# A helical minibinder against a heavy-metal-associated domain

The starting design is a 73-residue minibinder that lays two helices against a heavy-metal-associated domain-containing protein from Pseudomonadota.

Target sequence: MDGFEHVRAVATCVRVVHHLRGRIRLKLAETGPELPRPSETQVRHLHRVIEAAEGVRSIRLNLLARSCTVEYDPAVIPMDAWTDFLAGTGSEAAGILEDILRAKYREIVHAQLR

Starting design: QKSFEGKSEEIIWDYYEQFQDMKDQLKRLLKENEVEMPLKIEFDEDNPEGSFREMQRLYLEVLRRIRRKRRKR

Helix 1 runs across the target's strands. At one end, the binder's Glu10 and Ile11 rest on target Leu20. In the middle, binder Asp14 forms salt bridges with target Arg23 and Arg25, while binder Tyr15 and Gln18 hydrogen-bond to target Arg60 and Asn62, respectively. Further along, the binder's Met22, Gln25 and Leu26 gather around Leu64 in a target loop. Helix 2 adds Tyr59 to that cluster and brings Glu49, Phe52 and Arg53 near target Arg60.

All structures and effects described here come from computation, with no experimental measurement behind them. Each round is compared with the baseline, the best design up to that point.

## The Leu64 loop and outlying binder positions

Round 1 changes isoleucine 66 to valine, and predicted binding is weaker. Ile66, in binder helix 2, has no stable contact with the target, yet the variant cannot be placed with confidence. The contacts do not explain this, though the smaller side chain might support the binder's own fold less well.

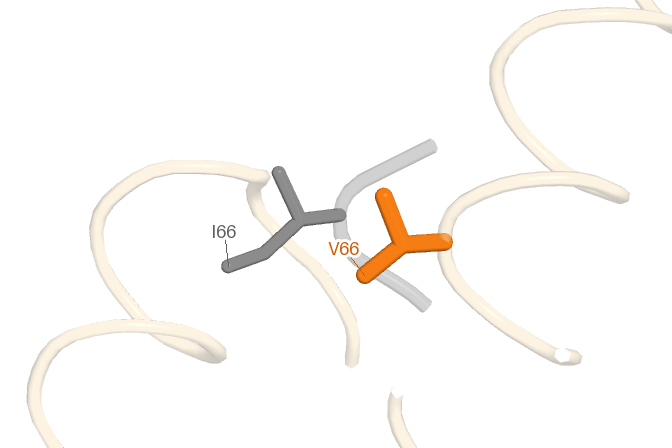
Isoleucine 66 to valine, with no target residue near enough to draw; close-ups show the old side chain in gray, the new in orange and target residues in blue. Here and below, any dashes link polar atoms that lie close in one sampled model; the discussion ignores those that don't recur across predictions.

In round 2, glutamine 25 to alanine comes out far ahead in the prediction and becomes the baseline. Both side chains lie against target Leu64. Elsewhere, binder Asp21 gains a salt bridge to target Arg25, and binder Phe52 loses its contact with target Asn62. A small, helix-favoring methyl group probably suits the leucine better than a long polar amide, and may let helix 1 settle differently.

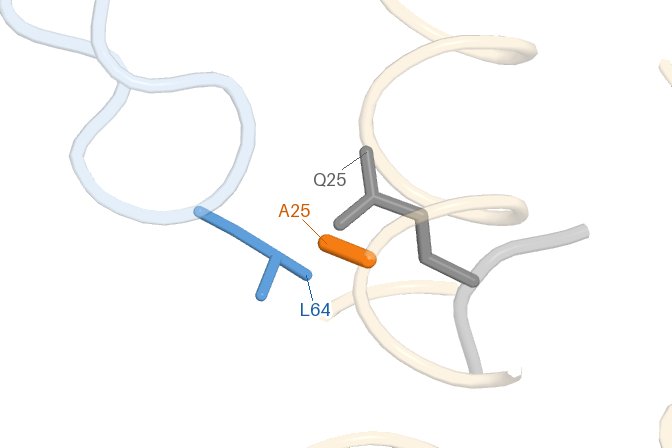
Glutamine 25 to alanine, beside target Leu64.

With methionine 22 to threonine in round 3, computed binding goes down sharply, so the substitution is dropped. Met22 spans target Asn62 and Leu64, whereas the threonine variant has no reliable placement. Short, polar and branched near the backbone, threonine likely cannot fill the same space.

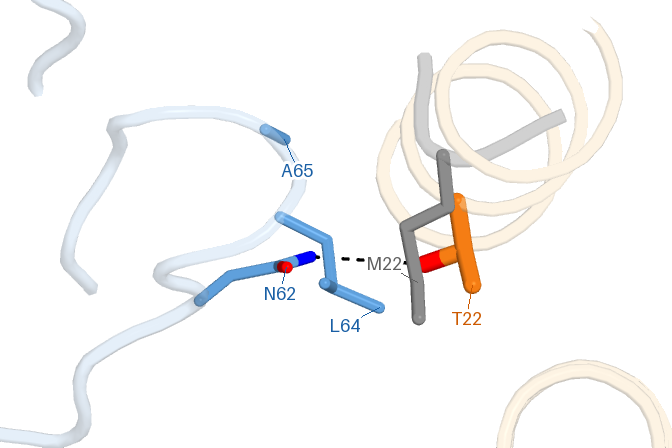
Methionine 22 to threonine, with target Asn62, Leu64 and Ala65.

Round 4, arginine 28 to histidine, is inferior by the score and is not kept. Neither residue at this helix 1 position holds a consistent contact with the target, so the interface offers no clear reason.

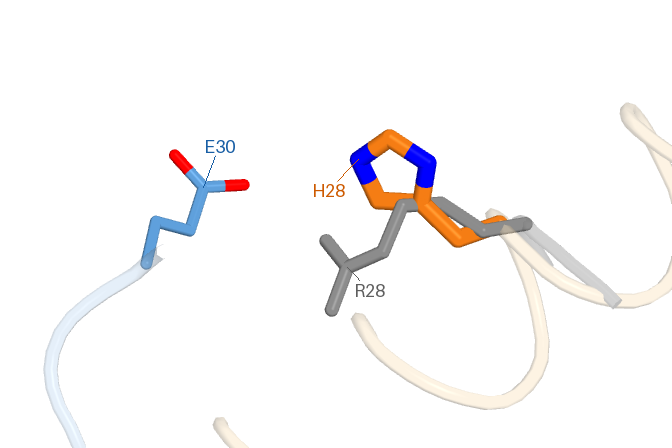
Arginine 28 to histidine, near target Glu30.

Leucine 26 to phenylalanine, in round 5, comes out behind in the prediction. The ring still meets target Leu64, and a hydrogen bond appears between binder Tyr15 and target Arg60. The bulkier, flat side chain may simply fit the cluster less neatly, and Leu26 stays.

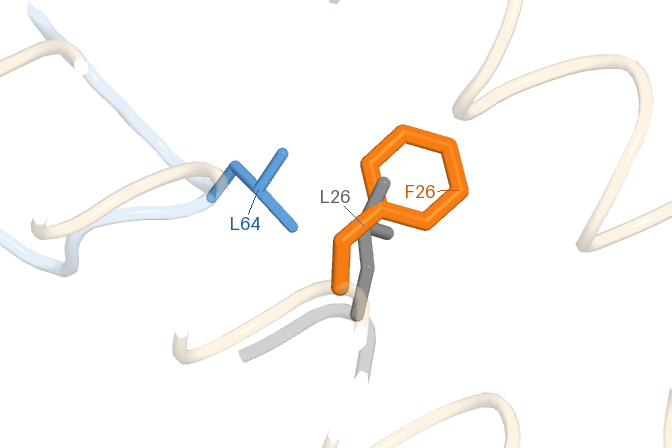
Leucine 26 to phenylalanine, against target Leu64.

## The Leu20 patch

Round 6 swaps glutamate 10 to arginine, and predicted binding is much weaker. Glu10 lies on target Leu20, but the variant yields no dependable complex. Reversing a charge near the target's arginines could be costly in this particular design, although there is no pose to confirm that. The baseline is unchanged.

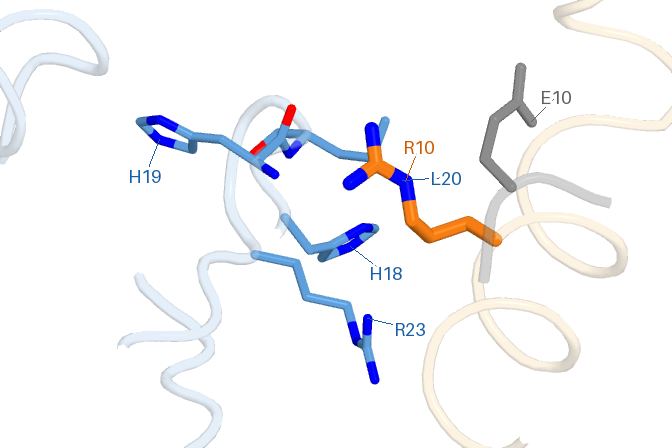
Glutamate 10 to arginine, laid onto the earlier design's pose, with target His18, His19, Leu20 and Arg23.

For isoleucine 11 to methionine in round 7, computed binding falls steeply. Ile11 nestles against target Leu20 and Arg23, and with methionine the binder's position becomes uncertain. Both are hydrophobic, which suggests that isoleucine's compact, branched shape matters here. Ile11 is retained.

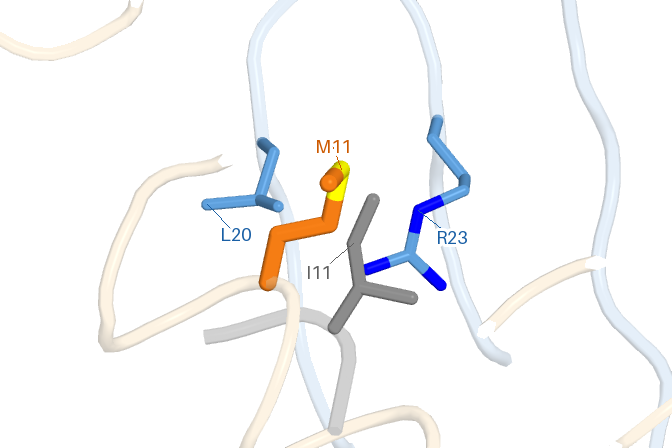
Isoleucine 11 to methionine, with target Leu20 and Arg23.

## The arginine-rich strands and their edges

In round 8, glutamine 18 to glutamate is superior by the score and is carried forward. Gln18 leans on target Arg25 and hydrogen-bonds to target Asn62. Glu18 keeps both interactions, packs against Asn62 as well, and adds a salt bridge to target Arg60. The likely benefit is a negative charge between two arginines with almost no change of shape.

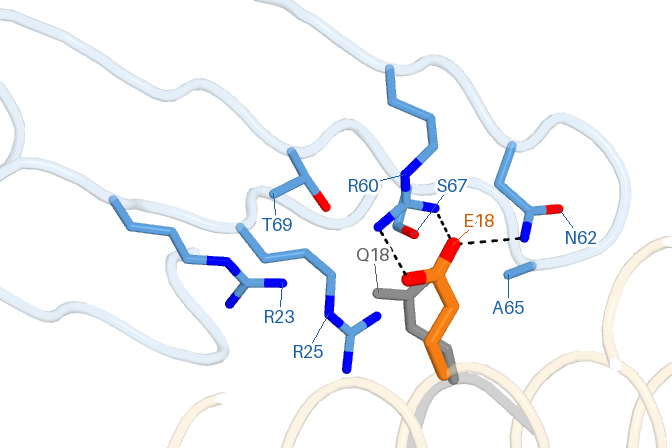
Glutamine 18 to glutamate, among target Arg23, Arg25, Arg60, Asn62, Ala65, Ser67 and Thr69.

Round 9 makes the reverse exchange next door, glutamate 17 to glutamine, and predicted binding is essentially unchanged. Either side chain only grazes target Arg25, so the charge seems to matter little here. Binder Ile11 loses its contact with target Leu20 without evident cost. The baseline keeps Glu17.

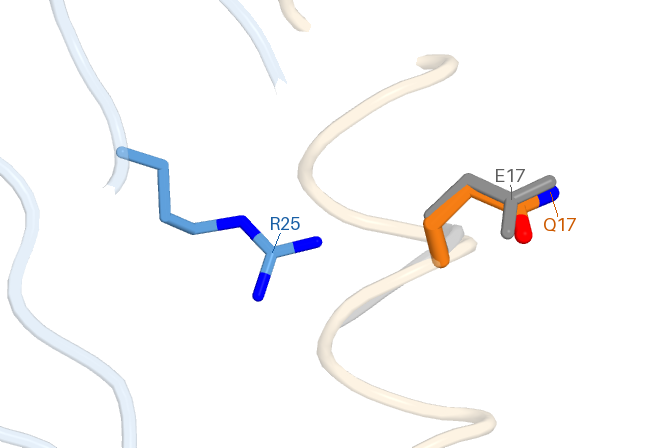
Glutamate 17 to glutamine, near target Arg25.

Round 10 combines glutamate 10 to aspartate, isoleucine 11 to phenylalanine, tyrosine 15 to glycine and aspartate 21 to glutamate. The set comes out far behind in the prediction and is discarded. In the baseline, binder Glu10 makes a backbone hydrogen bond with target His18 and shares target Leu20 with Ile11, while Tyr15 just brushes target Arg23 and Arg60. Binder Asp21 pairs with target Arg25 and Lys27 and touches Ala65. The variant has no trustworthy pose. Altered side-chain sizes and a helix-loosening glycine could all contribute, but their effects cannot be separated.

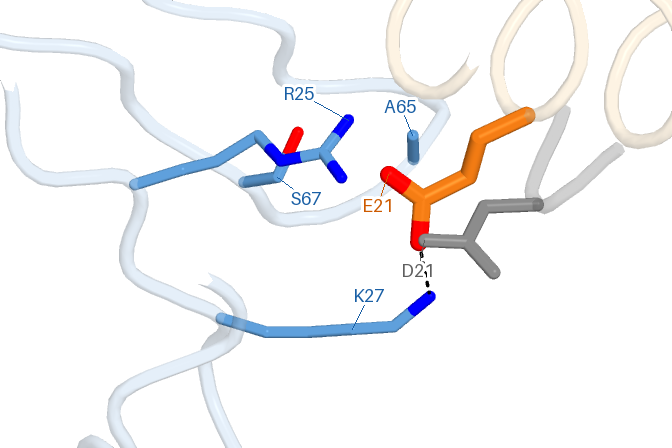
Aspartate 21 to glutamate, with target Arg25, Lys27, Ala65 and Ser67.

Round 11 brings lysine 7 to methionine, aspartate 14 to tyrosine, glutamate 17 to glutamine and glutamate 18 to tryptophan. Computed binding drops a long way, and none is kept. Binder Lys7 and Glu17 touch the target only lightly, but Asp14 and Glu18 supply salt bridges to its Arg23, Arg25 and Arg60. No confident arrangement emerges for the variant. Trading those two acids for large aromatics is a plausible cause, especially as Gln17 alone made little difference.

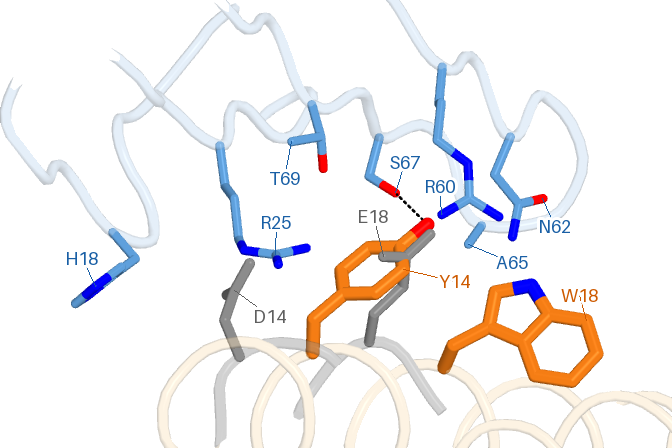
Glutamate 18 to tryptophan and aspartate 14 to tyrosine, with target residues including His18, Arg25, Arg60 and Asn62.

In round 12, isoleucine 11 to tryptophan, aspartate 14 to serine, glutamate 18 to tyrosine and leucine 26 to valine are together far inferior by the score. The same two acids disappear, along with the original side chains facing target Leu20 and Leu64, and the complex cannot be modelled reliably. With all three patches disturbed, no single substitution can be blamed. The baseline stands.

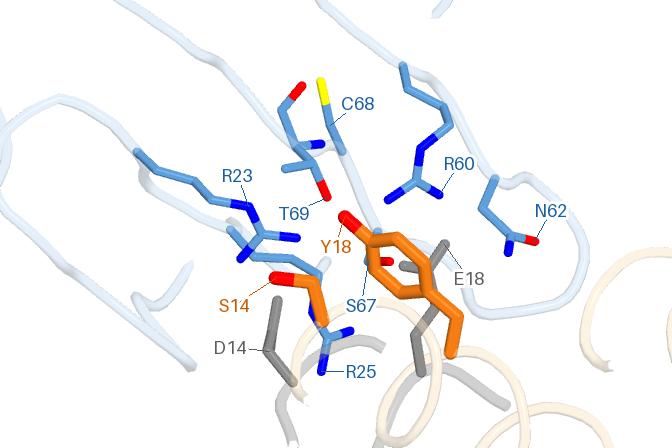
Glutamate 18 to tyrosine and aspartate 14 to serine, laid onto the earlier design's pose, with target residues including Arg23, Arg25, Arg60 and Asn62.

Tryptophan 13 to lysine, in round 13, leaves computed binding about level and is not adopted. Neither residue engages the target steadily, which presumably explains why this helix 1 position tolerates such different chemistry.

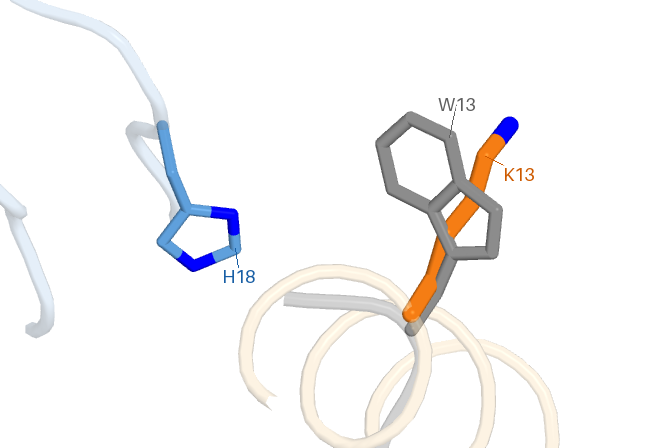
Tryptophan 13 to lysine, near target His18.

## The Arg21 loop and helix 2

Round 14 introduces lysine 7 to arginine, glutamate 10 to arginine, phenylalanine 52 to leucine and arginine 68 to glutamate. Predicted binding is stronger, and all four enter the baseline. Where binder Lys7 only skimmed target Leu20, Arg7 lies against it and hydrogen-bonds to the backbone of target Arg21. Binder Arg10 keeps the Leu20 contact but lacks Glu10's backbone hydrogen bond with target His18. In helix 2, position 52 remains marginally in touch with target Arg60, and position 68 has no steady target contact before or after.

The new Arg7 contacts are an appealing explanation, but this round does not isolate them. Arg10 fared badly alone in round 6, so its effect appears to depend on the surrounding sequence, which now also includes Glu18.

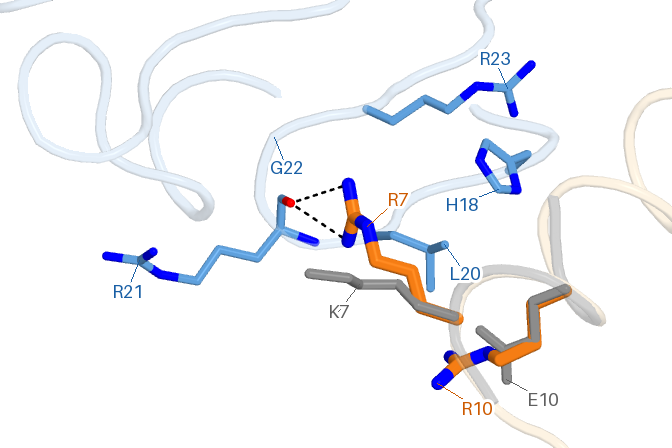
Lysine 7 to arginine and glutamate 10 to arginine, with target His18, Leu20, Arg21, Gly22 and Arg23.

## Along helix 1

Round 15 takes glutamate 18 to proline, which comes out well behind in the prediction, by a large margin. Glu18 links target Arg25, Arg60 and Asn62, while the proline variant finds no convincing placement. Proline removes the carboxylate and probably distorts the helix too. Glu18 remains.

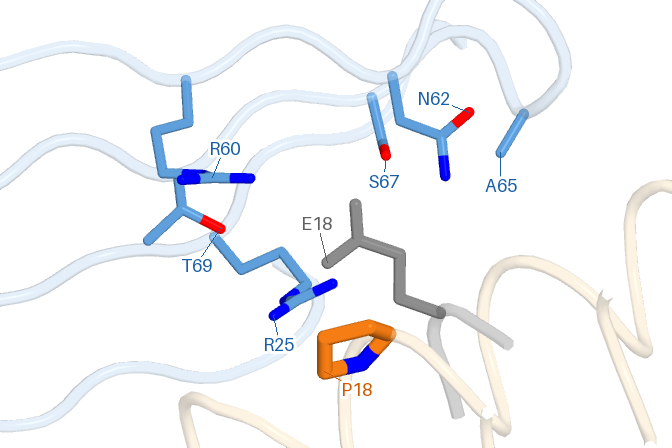
Glutamate 18 to proline, with target Arg25, Arg60, Asn62, Ala65, Ser67 and Thr69.

After aspartate 14 to glutamine in round 16, computed binding goes down, and the substitution is set aside. Gln14 still touches target His18 and Arg25 and hydrogen-bonds to Arg23 and the His18 backbone, but both of Asp14's salt bridges are gone. Binder Tyr15 and Glu17 gain hydrogen bonds to target Arg23 and His18, respectively. Meanwhile, binder Arg7 and Ile11 slip off target Leu20, and binder Asp21 leaves target Ala65. The added hydrogen bonds apparently do not repay the lost charge pairing and packing.

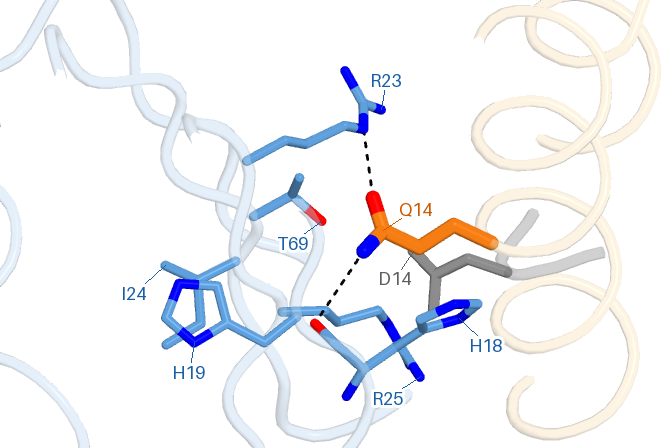
Aspartate 14 to glutamine, with target His18, His19, Arg23, Ile24, Arg25 and Thr69.

In round 17, arginine 28 to glycine is about even by the score, and Arg28 stays. Neither makes a lasting target contact. Since glycine is tolerated, the setback with histidine in round 4 is unlikely to reflect a need for arginine itself.

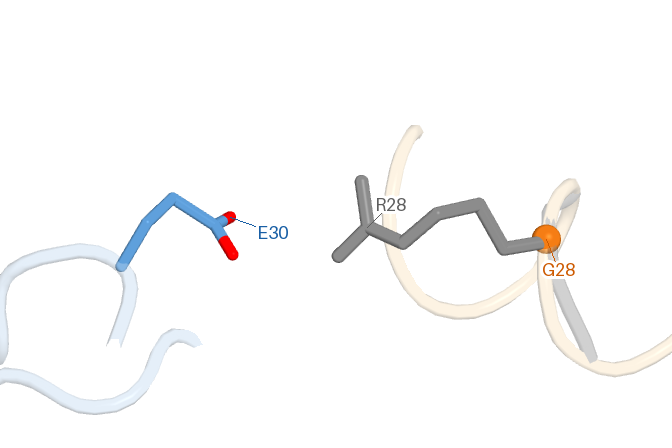
Arginine 28 to glycine, near target Glu30.

## The resulting design

The best design overall is the baseline from round 14, which carries Arg7, Arg10, Glu18, Ala25, Leu52 and Glu68. Its predicted binding is far stronger than that of the start, and its interface is modelled with confidence.

Final design: QKSFEGRSERIIWDYYEEFQDMKDALKRLLKENEVEMPLKIEFDEDNPEGSLREMQRLYLEVLRRIREKRRKR

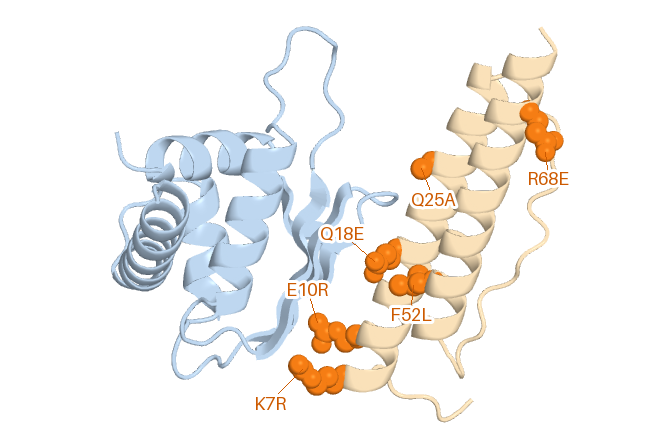
The whole final complex, with the target in pale blue, the binder in pale orange and side chains that differ from the start as orange spheres.

## What this target wants from a binder

The predictions favor a helix with an acidic middle and close packing at both ends. In the middle, binder Asp14 pairs with target Arg23 and Arg25, Glu18 with target Arg60 and Asn62, and Asp21 with target Arg25 and Lys27. At positions 14 and 18, the acid does better than glutamine, while Asp21 was never tested alone.

Around target Leu64, they favor Met22, a small Ala25 and aliphatic Leu26 on the binder, backed by Tyr59. At target Leu20, they favor the branched Ile11, accompanied by Arg7 and Arg10, although those arginines are supported only as part of a combination.

The predictions argue against neutralizing the central acids, putting proline at position 18, shortening Met22 to threonine, or replacing Ile11 with methionine or Leu26 with phenylalanine. Binder positions 13 and 17 look more forgiving, but the results at 28 and 66 show that a residue without steady target contacts is not always free to change.